Scientist: The target is a DUF465 domain-containing protein from Acidobacteriota: MMREPMVQEGFEISPRFRRSIEERIARLEEGADFDEAQLQFLTDQDHIRRQVRLVAVERAEALRMRLFLDRAGTRLPRPLIALDKKIS

The starting binder is a nanobody, numbered sequentially: QVQLVESGGGSVQAGGSLRLSCAASGSIGDIGHMGWYRQAPGKQRELVAAIRDDGTTFYADFVKGRFTISRDNAKNTVYLQMNSLKPEDTAVYYCKASVLKVDGTARYEDYWGQGTQVTVSS

How does it sit?

Colleague: Against a helical face of the target. Binder H33 and S98 hydrogen-bond to target E30, CDR2 covers target F34 and Q38, CDR3 lies along target E22, A26 and R27, and the framework reaches target F41. All structures and outcomes here are computed, not measured.

Scientist: The first round puts D to E at position 53 and S to Y at 98. D53 salt-bridges target R27, and S98 bonds to target E30. How does this stack up against the start?

Colleague: Behind it in predicted binding, with no reliable pose. Tyrosine may crowd E30, but either substitution could be responsible.

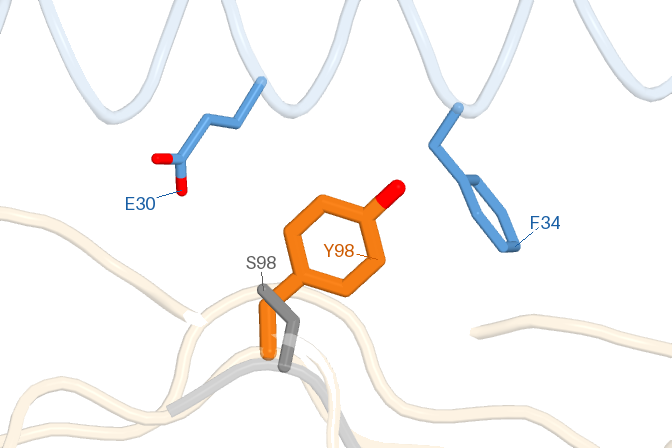
S to Y at 98 near target E30 and F34, with the old side chain gray, the new orange and target residues blue. Each close-up shows one of several predicted models, with close polar atoms joined by dashes; only those that persist from model to model count as bonds in the text.

Scientist: Next, R to N at 52 and F to N at 58. R52 pairs with target E58, while binder F58 rests on target F34 and Q38. Is binding damaged?

Colleague: Yes, predicted binding suffers badly, and the placement is uncertain. Giving up both a charge pair and an aromatic contact probably costs too much.

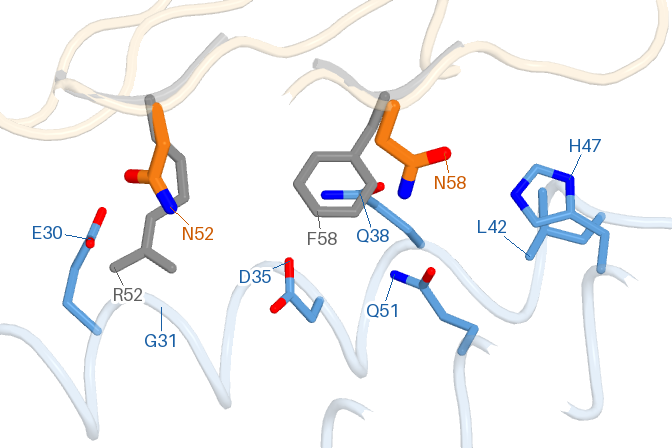
N52 and N58 overlaid on the earlier pose, near target D35 and Q38.

Scientist: Take Y to D at 59 and Y to W at 108. Y59 grazes target L42 and H47; Y108 lies on target A26, R27 and E30, hydrogen-bonding to R27. Positive, negative or null?

Colleague: Negative for predicted affinity, without a dependable pose. Tryptophan may be too bulky there, though it isn't tested alone.

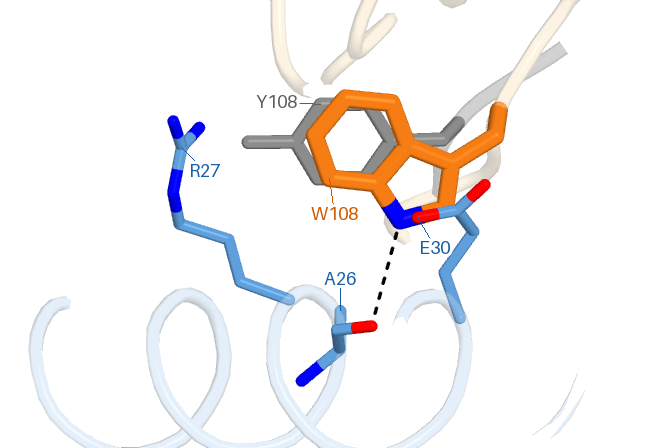
Y to W at 108 beside target A26, R27 and E30.

Scientist: Give me a call on F to D at 58, the residue against target F34 and Q38, with Y to F at the peripheral 59. Keep or cut?

Colleague: Cut; modelled binding worsens and no clear pose emerges. Aspartate seems a poor partner for the target's F34 ring.

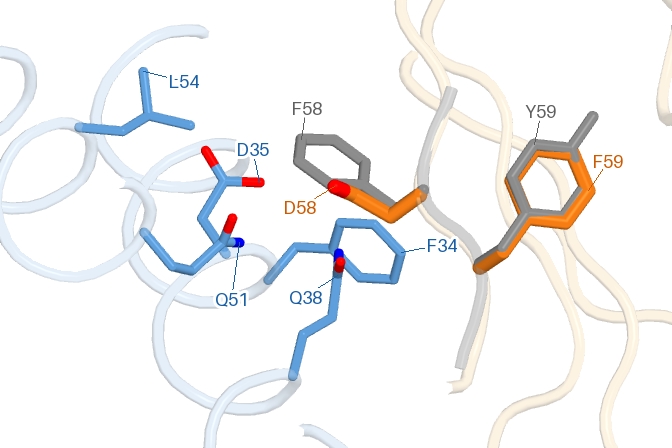
D58 and F59 overlaid on the earlier pose, near target F34 and Q38.

Scientist: Say we put in A to K at 106, which touches target E22, and Y to V at 108, over target A26, R27 and E30. Gain or loss?

Colleague: A predicted loss, with the placement unresolved. Valine may cover too little of the helix, whatever lysine offers the nearby glutamates.

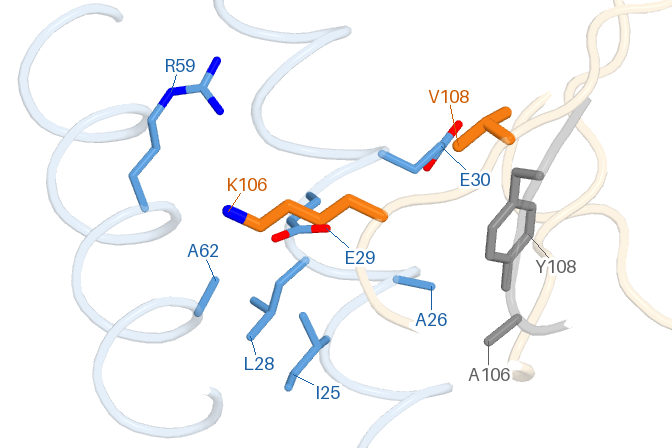
K106 and V108 overlaid on the earlier pose, near target A26 and E30.

Scientist: With F to I at 58 and Y to R at 108, replacing the rings on target F34 and R27 respectively, will it bind worse?

Colleague: Yes, worse is the prediction, and no pose is trustworthy. The new arginine might repel target R27.

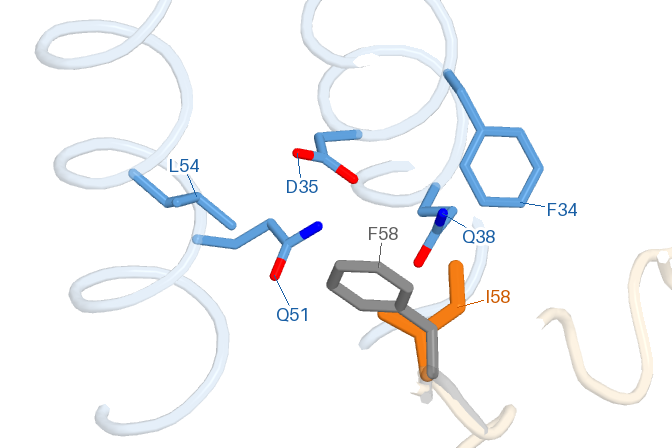
I58 overlaid on the earlier pose, near target F34 and Q38.

Scientist: Pair that same Y to R at 108 with F to Y at 58, keeping a ring for target F34. How does it compare with the incumbent?

Colleague: Predicted to fall behind, again without a firm pose. The shared arginine is a suspect, but neither substitution at 58 is cleared.

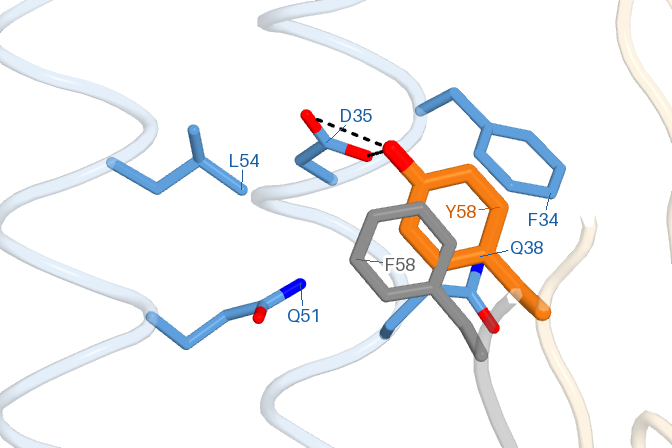
F to Y at 58 near target F34 and Q38.

Scientist: Now F to Y at 58 comes with H to F at 33. H33 bonds to target E30 and, like F58, touches target F34. Does binding suffer?

Colleague: It does in the prediction, and the pose is unsettled. Phenylalanine cannot replace histidine's hydrogen bond, which may matter.

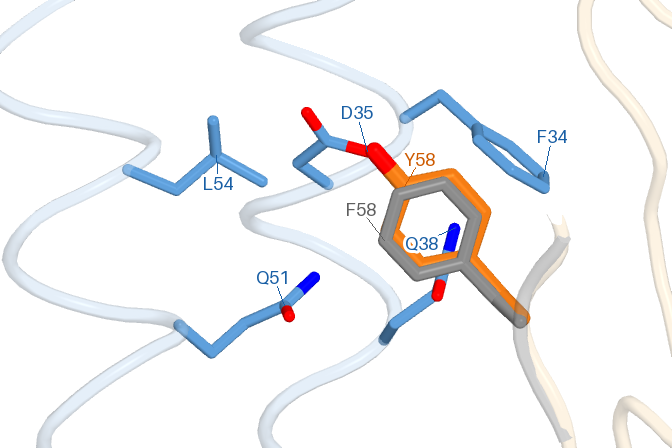
Y58 overlaid on the earlier pose, near target F34 and Q38.

Scientist: What is the effect of T to V at 105 and Y to F at 108? T105 has no consistent contact, and Y108 hydrogen-bonds to target R27.

Colleague: Strongly positive for predicted affinity, making this the incumbent. V105 meets target E22, and F108 still covers target A26, R27 and E30 without the hydrogen bond. The pose shifts: binder H33 adds a backbone bond to E30, F58 reaches target A37, and R52 leaves target E58 for F34. Shedding two hydroxyls may let the loop pack better, though the credit can't be divided.

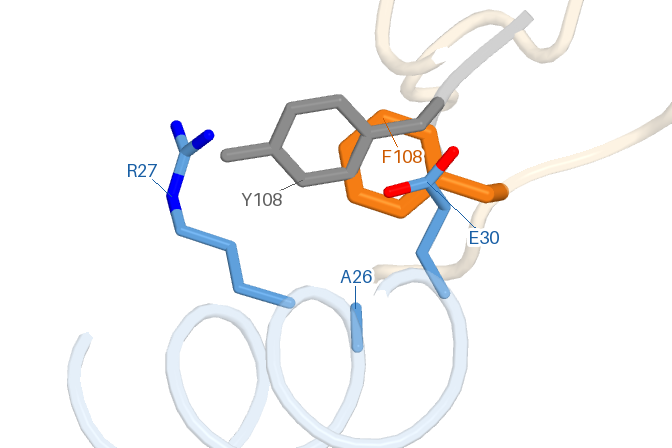
Y to F at 108 against target A26, R27 and E30.

Scientist: Your call on R to D at 52 and G to W at 104? R52 now leans on target F34, and G104's backbone bonds to target R19.

Colleague: Cut; predicted binding worsens sharply. The binder sits differently, with D52 pairing with target R75 and W104's backbone bonding to target R64. Reversed charge or added bulk may disfavor the previous fit.

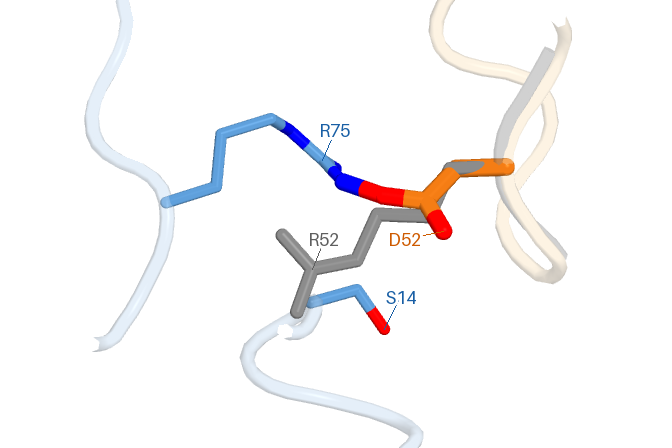
R to D at 52 near target S14 and R75, with the old binder overlaid on the new pose.

Scientist: Suppose we make A to Q at 106 and R to M at 107. A106 sits against target E22 and E23, while R107 brushes target A26. Gain or loss?

Colleague: A large predicted loss, with no credible pose. Position 106 may have little room, which would also fit the earlier lysine.

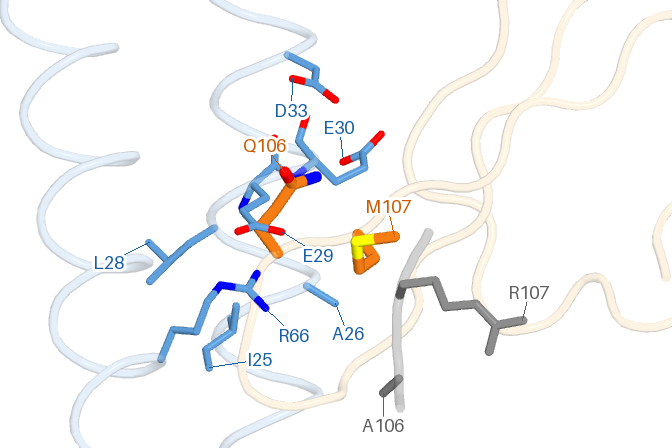
Q106 and M107 overlaid on the earlier pose, near target A26 and E29.

Scientist: Try T to N at 56 and F to V at 58. Both touch target F34, and F58 also spans target A37, Q38 and F41. Will it bind worse?

Colleague: Yes, it is expected to. N56 keeps F34, but V58 no longer reaches A37, and binder V105 loses target E22. Thinner packing probably outweighs a new salt bridge from R52 to target D35.

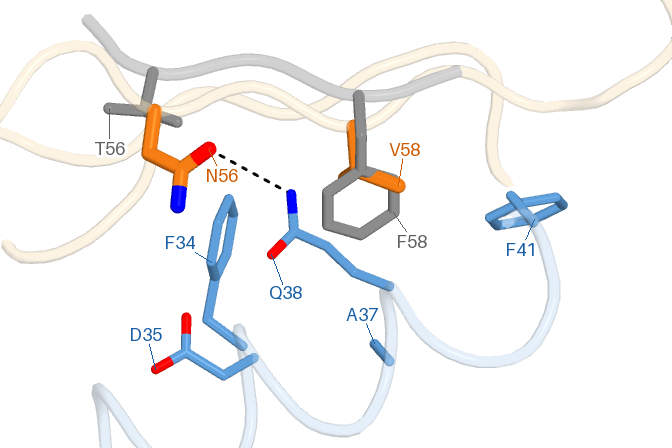
F to V at 58 and T to N at 56, by target F34, A37, Q38 and F41.

Scientist: How does H to F at 33 with F to L at 108 stack up? Both old residues contact target E30, H33 through hydrogen bonds.

Colleague: Far behind in the prediction, with no convincing placement. Losing a polar partner and a ring may leave E30 poorly accommodated.

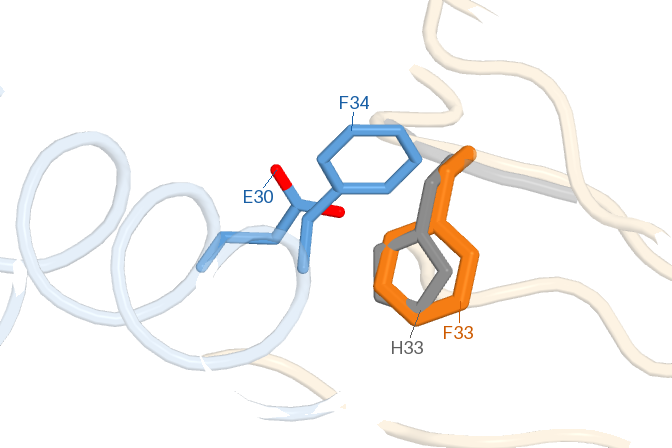
F33 overlaid on the earlier pose, near target E30 and F34.

Scientist: Assess F to L at 58, on the target patch from F34 to F41, with F to S at 108, over target A26, R27 and E30. Any damage?

Colleague: Yes, computed binding suffers heavily. L58 retains the patch, but S108 touches only E30, and binder S98 loses its bond there. Binder D30 also loses its salt bridge to R27. That suggests 108 is the larger problem.

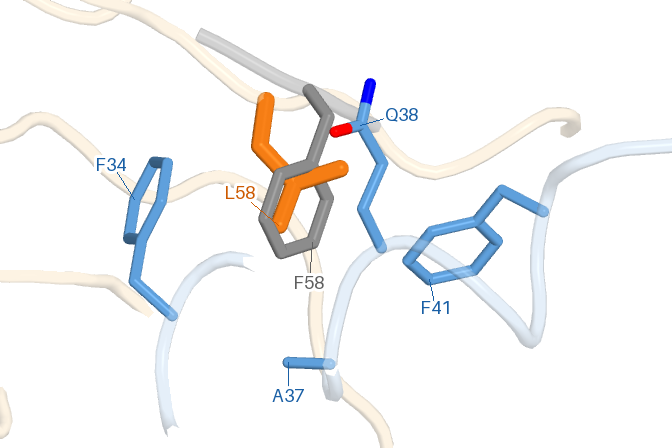
F to L at 58 against target F34, A37, Q38 and F41.

Scientist: Then R to Y at 107, which skims target A26, and F to H at 108, on target A26, R27 and E30. Positive or negative?

Colleague: Strongly negative, as modelled. Y107 stays marginal, while H108 bonds to target D33 and leaves A26 and R27. The pose shifts, and CDR3 loses contacts with target R19, E22 and E23. A polar ring may seat the loop less well.

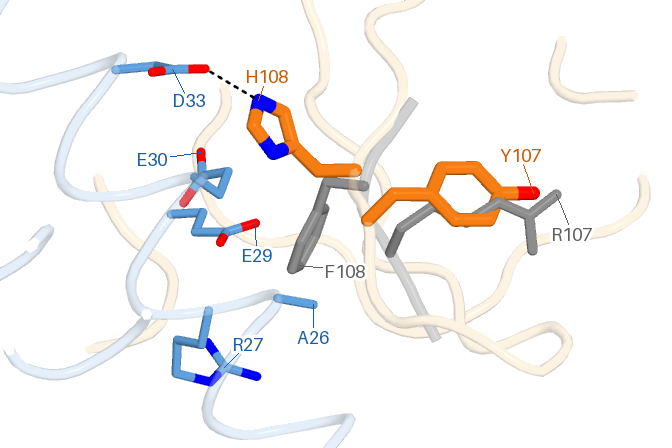
F to H at 108 and R to Y at 107, near target A26, R27, E30 and D33.

Scientist: Keep or cut H to V at 33 with L to I at 100? H33 holds target E30 and F34; L100 only grazes target A26 and R27.

Colleague: Cut; predicted binding falls steeply and the pose is indeterminate. Like phenylalanine, valine offers E30 no side-chain hydrogen bond, a plausible common cause.

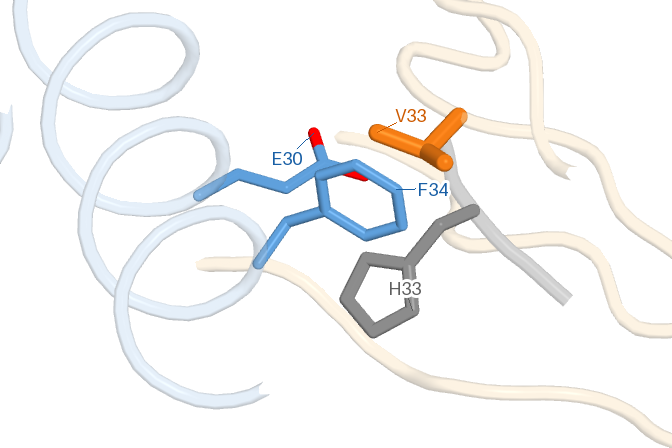
H to V at 33 beside target E30 and F34.

Scientist: Say we introduce A to G at 50, which touches target F34, and L to R at the lightly engaged 100. Gain or loss?

Colleague: A large modelled loss. R100 salt-bridges target E23 but approaches the like-charged target R19. The pose shifts, G50 scarcely reaches F34, and binder F58 loses F34 and A37. New charge pairs apparently don't repay that packing.

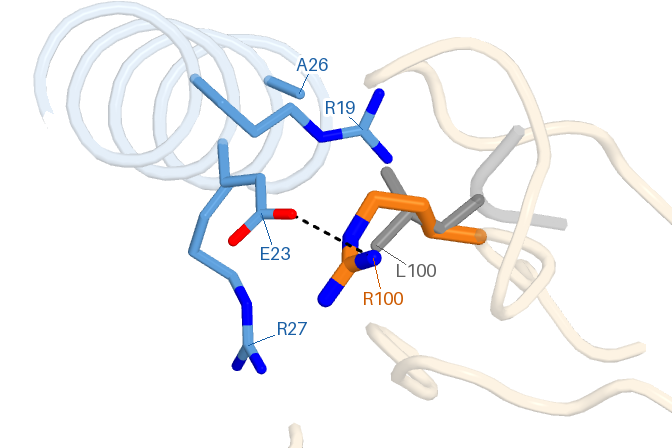
L to R at 100 among target R19, E23, A26 and R27.

Scientist: Consider Y to D at 59 and V to L at 102. Y59 just brushes target F41, as V102 does target R19 and E23. Will it bind worse?

Colleague: No, better by prediction, and it becomes the incumbent. L102 packs against R19 and E23, its backbone bonding to R19, and binder R52 gains a salt bridge to target D35. D59 remains marginal, so leucine's longer reach is the likelier explanation, though it isn't isolated.

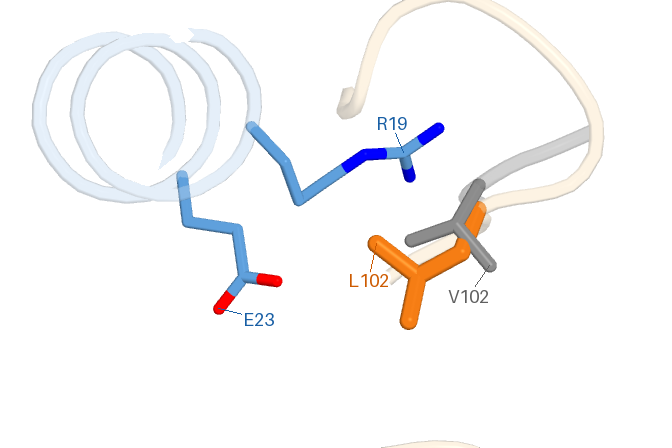
V to L at 102 beside target R19 and E23.

Scientist: How does S to Q at 98 with L to G at 102 compare? S98 bonds to target E30, and L102 covers target R19 and E23.

Colleague: Behind the incumbent in predicted binding. Q98 bonds to target D33 instead, and G102 hardly meets R19. Salt bridges rearrange, but probably cannot replace the two lost contacts.

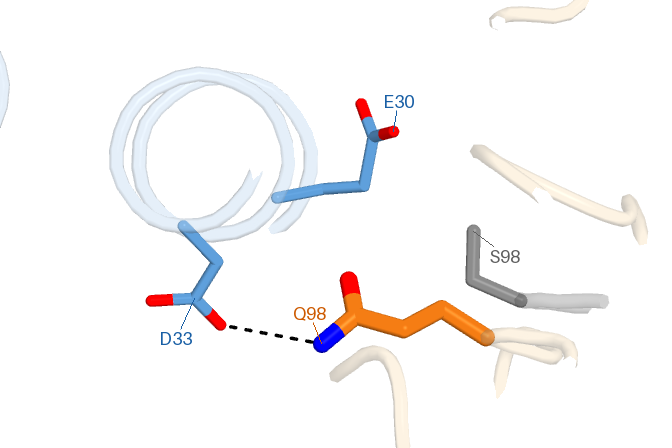
S to Q at 98 near target E30 and D33.

Scientist: Which design comes out best?

Colleague: The one carrying D59, L102, V105 and F108, predicted to bind far better than the start, with a confidently modelled interface: QVQLVESGGGSVQAGGSLRLSCAASGSIGDIGHMGWYRQAPGKQRELVAAIRDDGTTFDADFVKGRFTISRDNAKNTVYLQMNSLKPEDTAVYYCKASVLKLDGVARFEDYWGQGTQVTVSS

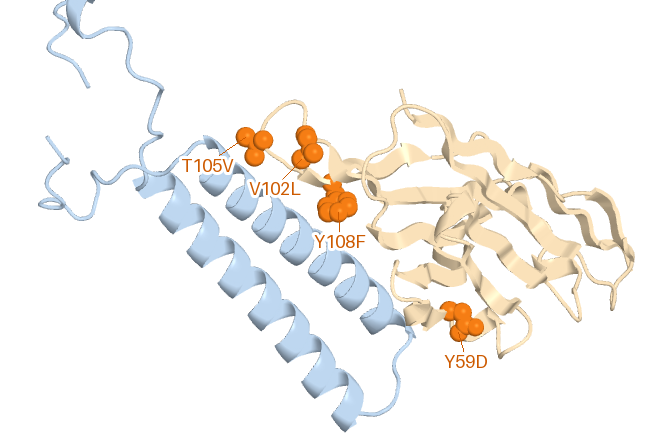
The final complex, target pale blue and binder pale orange, with changed side chains as orange spheres.

Scientist: So what does this target want?

Colleague: The predictions favor hydrogen-bonding partners for target E30, here binder H33 and a small S98, surrounded by nonpolar packing. Binder F58 covers target F34, A37, Q38 and F41, helped by A50 and L47, while F108 covers target A26, R27 and E30. Aliphatic L102, V105 and a compact A106 suit the stems of target R19, E22 and E23. Binder R52 and D30 complement target D35 and R27.

They disfavor shrinking or adding polarity to the rings at 58 and 108, making 33 nonpolar, enlarging 98 or 106, and trading packing for salt bridges. Because substitutions always come in pairs, each single-position preference remains an inference.